The target is a plasmid stabilization system protein from an unclassified Flavobacterium, or possibly one domain of it. The site of interest spans two helical stretches and the loop between them.

Target sequence: MVPKEIVWSTLSEIQFKTILEFYYYRNGNANYSMKFLSEVEDLLETLSKTPFIGRLTSNKFTRVIPVKKYLIFYEIRENTIEIVAFWDNRQDSEKRKVR

Starting nanobody: QVQLVESGGGPVEAGGSLRLSCAASGRTSRIKLMAWFRQAPGKEREFLSVLIVRVSVTSIADSVKGRFTMSRDPAKITVYLQMNGLKPEDTAVYYCAASRRYDSDGNPNPDDYDDWGQGTQVTVSS

Backbone model:
């Protein structure tokens, strides 16, 4: 299978940047932000090659996959995977359905 | 291959300000981090700041926090170092550096950077 290109929506870019800035603010440096970025990139590389690994949500076209305490919501297009949301996975009973 | 070109250095009086620029060209799509270092005569290269290109989040070394600020051009891989309240001890060659990998330790070591500019001289007179 040809790997799909990862593209980020404006919303998901803002959400991801906010998370990285929170860790920067909390820790006073970019160290954890760099580590988290590395983990997300490894996951997205896997996703580019195996797009269907995330759990299909109730709308039947958006999928979800966890990273740390966050959820990545994405949609599979013809040649791309679009990251559509990136947010905190706290106190949601539905998170137990990840793949 | 990435080429980095610093500019904006020169002589400045104590208390003055300078804005350094670093333009990246070549295969820039793989750049993950951009950083500023400096090297005073007889000293090791000192980390000043790093920017995560993806999201423009920065870290600033404690020694210059409050005086120096790193930023980037939103349209291209060009980074800046705004230096305020300059002191004679800020006299050094200032280097721009780029890395294609994230460093989980957070205080980037010069050895972790793949590409370096030739440097720009900053000389602060008293």
């Amino acid at each position: 299978m040809v790997p799909k290109e990862i593209v980020w929506s404006t919303l998901s870019e803002i959400q991801f940047k906010t998370i990285l800035e929170f860790y920067y603010y909390r820790n006073g440096n970019a160290n954890y932000s760099m580590k988290f970025l590395s983990e997300v990139e490894d996951l997205l590389e896997t996703l580019s090659k195996t797009p269907f690994i995330g759990r299909l949500t109730s709308n039947k076209f958006t999928r979800v996959i966890p990273v740390k305490k966050y959820l990545i919501f994405y949609e599979i297009r013809e040649n791309t995977i679009e990251i559509v949301a990136f947010w905190d996975n706290r106190q949601d009973s539905e998170k137990r359905k990840v793949r | 291959q990435v080429q980095l070109v610093e500019s904006g250095g020169g002589p400045v009086e104590a208390g003055g300000s300078l804005r350094l620029s670093c333009a990246a060209s070549g295969r820039t799509s793989r750049i993950k981090l951009m950083a500023w270092f400096r090297q005073a005569p007889g000293k090791e290269r000192e980390f000043l700041s790093v920017l995560i290109v993806r999201v423009s989040v920065t870290s600033i070394a404690d020694s210059v926090k409050g005086r120096f600020t790193m930023s980037r051009d939103p349209a291209k891989i060009t980074v800046y170092l705004q230096m305020n309240g300059l002191k004679p001890e800020d006299t050094a060659v200032y280097y721009c550096a780029a890395s294609r990998r994230y460093d989980s330790d957070g205080n980037p070591n010069p050895d972790d950077y793949d590409d370096w500019g030739q440097g720009t001289q900053v000389t602060v007179s008293s």

Both chains are numbered sequentially, without an antibody numbering scheme. On the target, one stretch runs from E13 to Y24 and the other from A30 to E41, with N29 in the connecting loop. Every structure and binding effect here is computed rather than measured. The starting nanobody is the best design so far, although the model cannot place it on the target with confidence.

Put simply, T58P in CDR2 with D112Q in CDR3 is predicted to make this binder stick less tightly. Proline restricts the backbone and glutamine removes a charge, but neither design docks convincingly, so contacts offer no explanation.

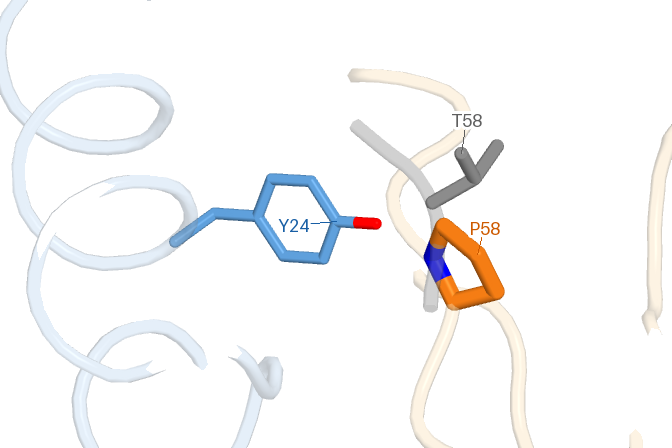
T58P near target Y24, with the old side chain gray, the new one orange and target residues blue, as in all the close-ups. Dashes in these pictures mark polar contacts in a single prediction; the text goes by what most predictions agree on, which may be fewer bonds.

The V50L and I52E mutant's predicted grip is looser than the starting design's. Both changes lie in CDR2. Trading a hydrophobic side chain for a charged one can be costly if it is buried, but with no reliable placement this remains a guess.

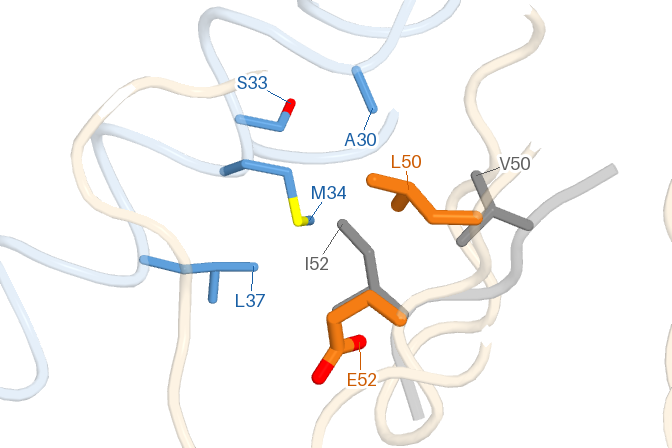
V50L and I52E with target A30, S33, M34 and L37.

There is reason to expect that R54Y with V55Y makes binding weaker. These neighboring aromatic rings in CDR2 leave the docking unresolved, and we cannot tell which is responsible.

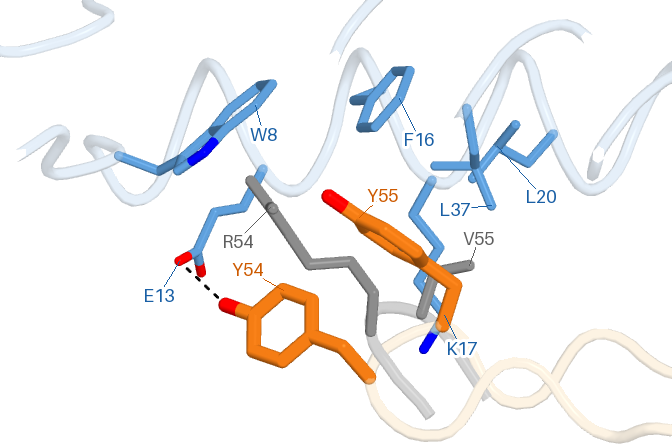
R54Y and V55Y with target W8, E13, F16, K17, L20 and L37.

Incorporating Y102D is predicted to reduce affinity. CDR3 gives up a broad aromatic surface for a small acid, though again there are no trustworthy contacts to compare.

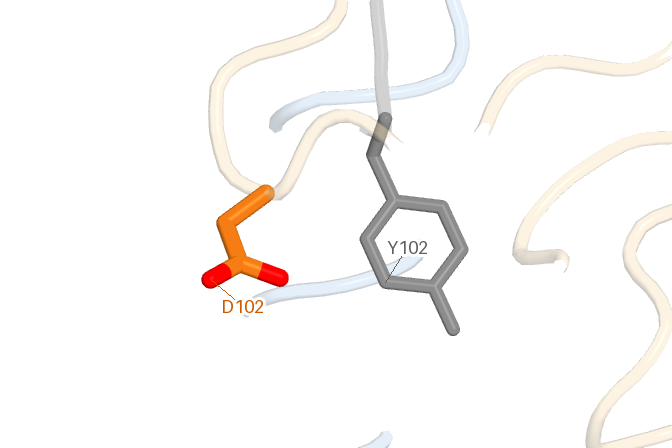
Y102D, with the old binder laid onto the new pose and no target residue close enough to draw.

Consider R54L, which improves predicted binding. The nanobody now takes a defined position, with its L54 against target K17. Lysine has a hydrocarbon stem beneath its positive tip, so leucine can plausibly rest there where arginine might be repelled. This mutant becomes the best design so far.

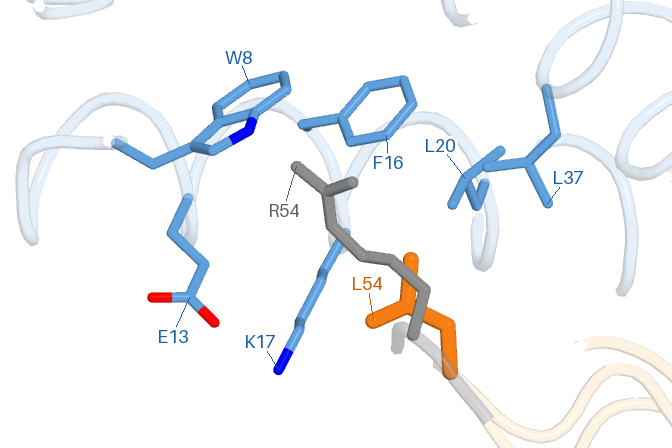
R54L with target W8, E13, F16, K17, L20 and L37.

With V55T in place, the binder is predicted to fall far short of the best design so far. Binder V55 lies against target K17, L20 and E21, whereas the mutant has no dependable placement. Threonine is nearly valine's shape, with a hydroxyl replacing a methyl, so this spot probably needs a nonpolar surface.

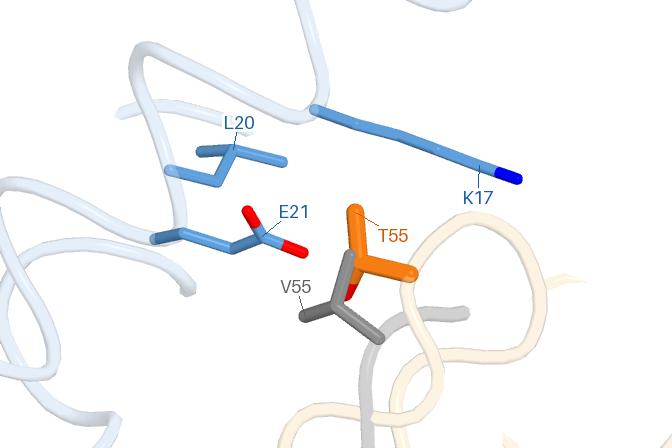
V55T with target K17, L20 and E21.

Put simply, V55T combined with D103N makes the modelled binder stick far less tightly. Binder D103, in CDR3, only grazes target M34 beforehand, and afterward the docking is again uncertain. V55T does this alone, so we learn only that D103N fails to rescue it.

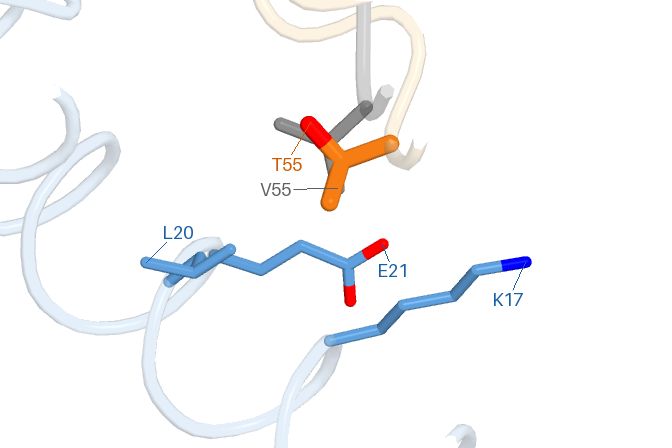
V55T in the double mutant, with target K17, L20 and E21.

The L54F and T58F mutant's predicted grip is tighter than before. Where binder L54 meets only target K17, F54 spreads across E13, F16, K17 and L20. Binder position 58 keeps its backbone-to-backbone hydrogen bond with target A30. The ring's wider coverage at 54 is a plausible explanation, but neither change is tested alone. Both are carried forward.

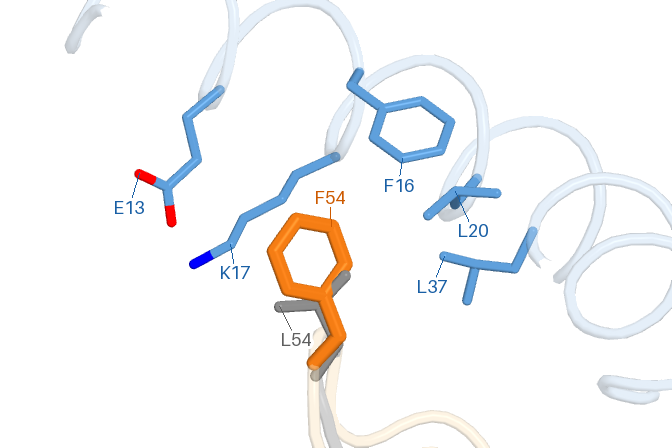
L54F with target E13, F16, K17, L20 and L37.

There is reason to expect that V57L with P108K makes binding weaker. In CDR2, binder V57 touches target Y24 and A30, while L57 touches E21 and Y24. In CDR3, K108 brushes target N31, where proline has no lasting contact. Binder F58 gains a backbone hydrogen bond to target Y24 and binder N107 meets target M34, but binder S59 loses hydrogen bonds to the target's A30 backbone and N31. That loss may outweigh the gains.

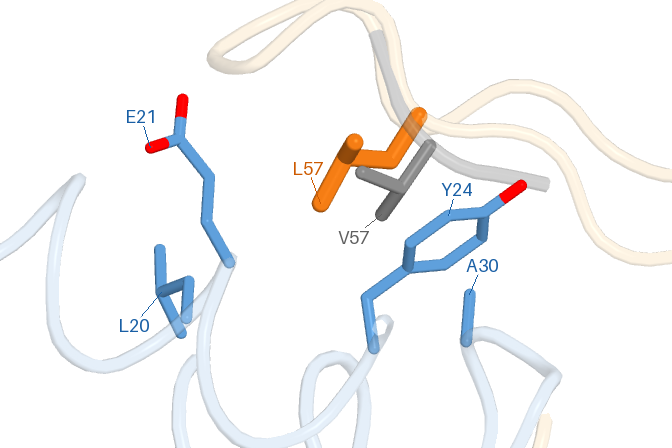
V57L with target L20, E21, Y24 and A30.

Incorporating F54L and F58P is predicted to reduce affinity sharply. Binder L54 still reaches target F16 and K17 but gives up E13 and L20. Binder P58 rests on target Y24 and retains the backbone bond to A30. Reduced coverage at 54 and a constrained backbone at 58 could both contribute.

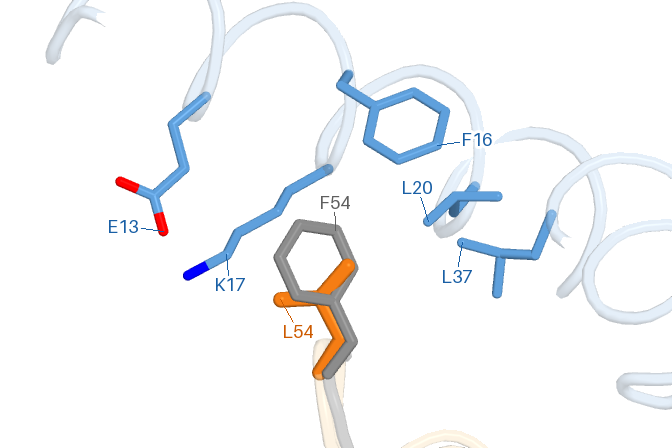
F54L with target E13, F16, K17, L20 and L37.

Consider F58V with S59F, which greatly worsens predicted binding. Beforehand, binder F58 bonds to the target A30 backbone, and binder S59 hydrogen bonds to the backbones of A30 and N31, with further bonding to N31. The mutant cannot be placed reliably. Phenylalanine lacks serine's hydroxyl and needs much more room, a likely problem, although F58V may share the blame.

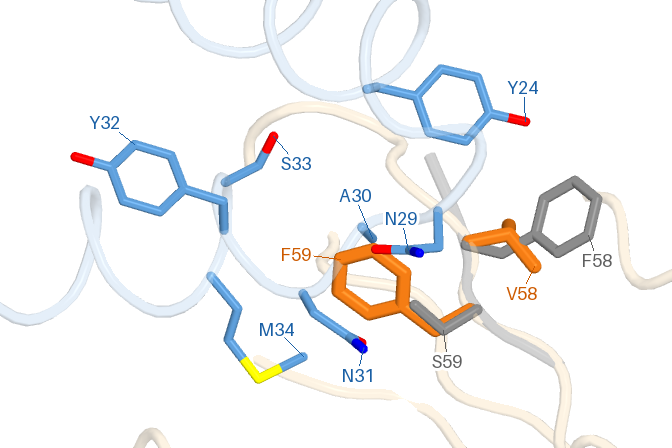
F58V and S59F laid onto the earlier design's pose, with target Y24 and N29 through M34.

With P108K alone in place, the binder is predicted to underperform the best design so far. Neither residue at 108 holds a persistent target contact, and binder N107 actually gains one with target M34. The contacts do not explain the decline; perhaps proline helps shape CDR3.

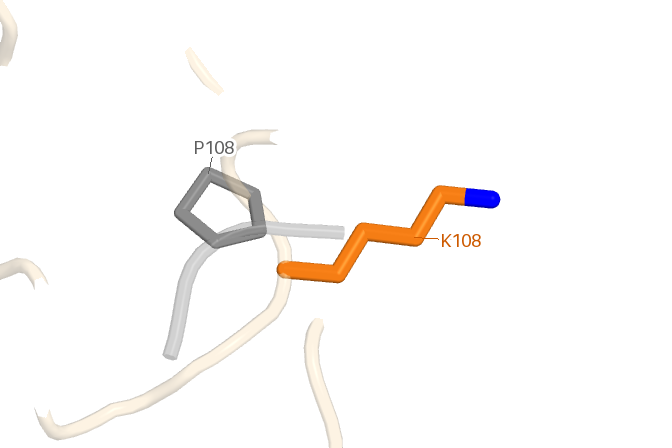
P108K, with no target residue close enough to draw.

Put simply, Y102E with D103E is expected to make this binder stick far less tightly. Binder Y102 lies across target M34, L37, S38 and E41, while binder D103 just skims M34. The mutant loses its well-defined placement. Glutamate at 102 would replace a packing ring with negative charge near target E41, a reading consistent with Y102D, though D103E is not tested separately.

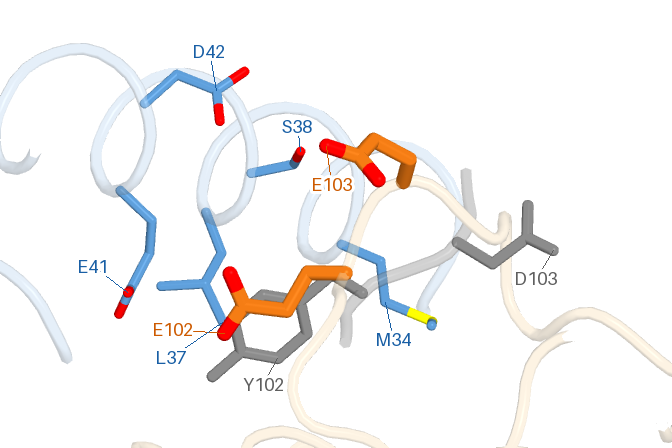
Y102E and D103E with target M34, L37, S38, E41 and D42.

The F58W and S59I mutant's predicted grip is far looser than before. The nanobody docks differently: its W58 lightly touches target K17 and E21, and its I59 sits against L20 and Y24. The hydrogen bonds these positions make to target A30 and N31 are gone, and the new packing apparently cannot compensate.

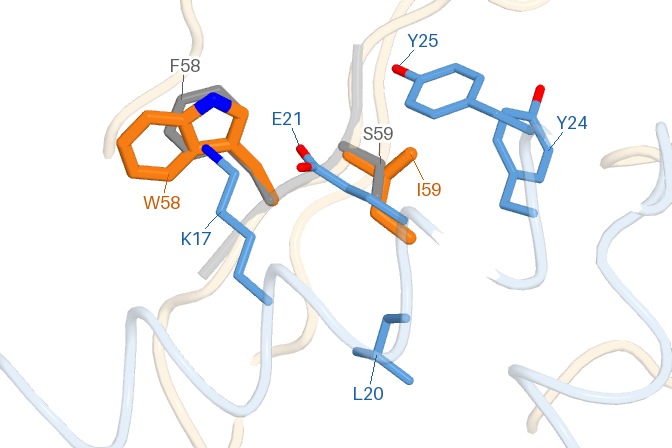
F58W and S59I, with the old binder laid onto the new pose and target K17, L20, E21, Y24 and Y25 shown.

There is reason to expect that L33V with D103S makes binding stronger. In CDR1, binder V33 rests on target M34 just as leucine does. Binder S103 lightly touches target K35 and S38 as well as M34. Smaller side chains may settle more comfortably against this helix, but the contacts change too little to say why or to credit either one. Both are kept.

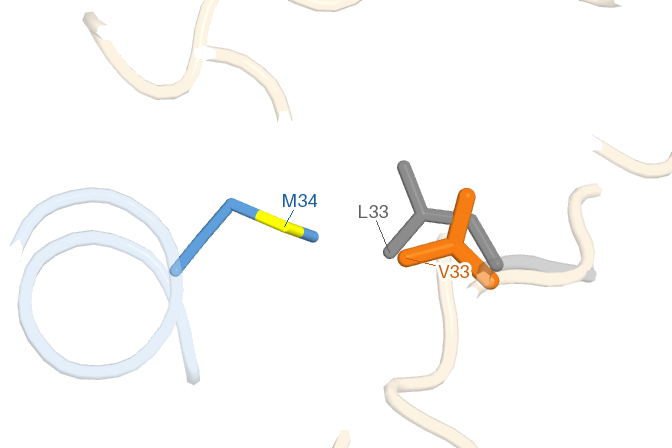
L33V with target M34.

Incorporating F58P and R100T is predicted to reduce affinity greatly. Binder P58 meets target Y24 but loses the backbone bond to A30, and binder S59 loses its bond to the N31 backbone. In CDR3, T100 grazes target E41, where arginine has no consistent contact, and binder V55 picks up target E21. Proline has no backbone NH to donate and may distort this segment, although the A30 bond survives in the earlier F58P mutant and R100T may also matter.

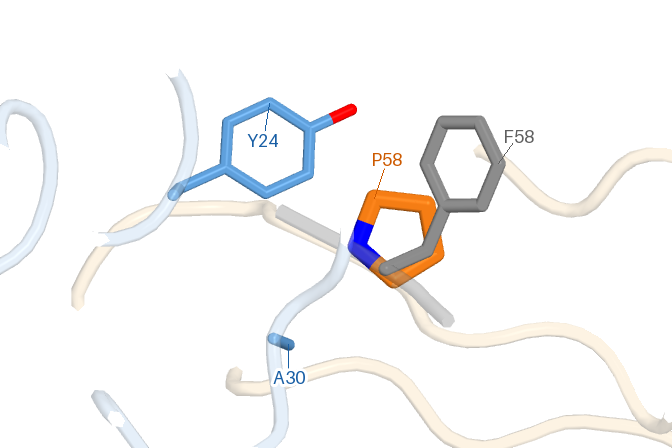
F58P with target Y24 and A30.

Consider F54L with V57L, which worsens predicted binding. Binder L54 again gives up target E13 and L20, while L57 adds target E21 to Y24. Binder Y102 gains backbone hydrogen bonds to target S38 and E41. However, binder I52 loses its packing against target A30, F58 its bond to A30, and S59 its bond to the N31 backbone. Both V57L mutants disturb S59, suggesting that the longer side chain shifts CDR2.

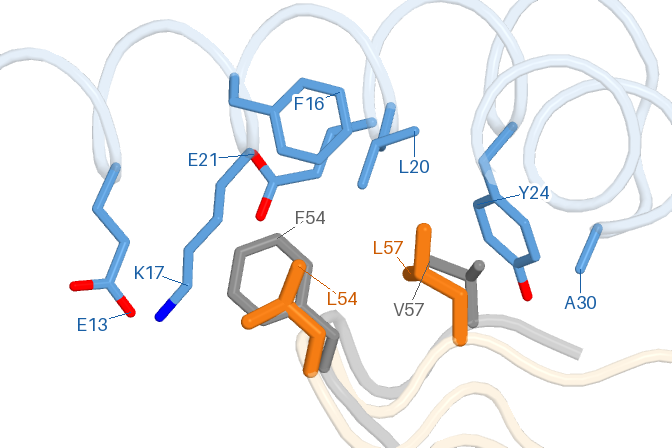
F54L and V57L with target E13, F16, K17, L20, E21, Y24 and A30.

The best design overall carries L33V, R54F (by way of leucine), T58F and D103S. It is predicted to bind far better than the start, with moderate confidence in the interface.

Final sequence: QVQLVESGGGPVEAGGSLRLSCAASGRTSRIKVMAWFRQAPGKEREFLSVLIVFVSVFSIADSVKGRFTMSRDPAKITVYLQMNGLKPEDTAVYYCAASRRYSSDGNPNPDDYDDWGQGTQVTVSS

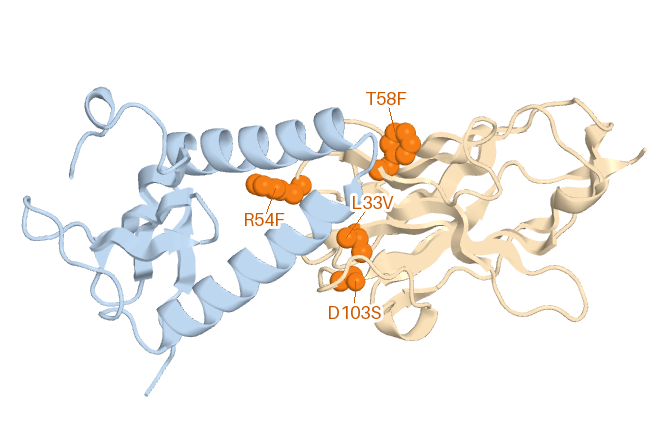
The final complex, with the target pale blue, the binder pale orange and side chains that differ from the start as orange spheres.

What does this target want from a binder? Along its E13 to Y24 helix, the predictions favor hydrophobic CDR2 side chains: phenylalanine at 54 covering target E13, F16, K17 and L20, valine at 55 against K17 and L20, and valine at 57 against Y24. At target A30 and N31, they favor hydrogen bonding, supplied by the binder's backbone at 58 and a small, polar serine at 59.

On the other helix, the favored design gathers binder V33, V50, I52 and Y102 around target M34. Binder I52 also covers target A30, S33 and L37, and the Y102 ring extends over L37, S38 and E41. Binder K32 forms a salt bridge with target E41, though no mutant tests its value.

Among single changes, the predictions disfavor arginine relative to leucine at binder position 54, polar threonine at 55, aspartate at 102 and lysine at 108. Less certainly, since these come from paired changes, they argue against glutamate at 52 or 102, leucine at 57, proline at 58 and bulky hydrophobic residues at 59.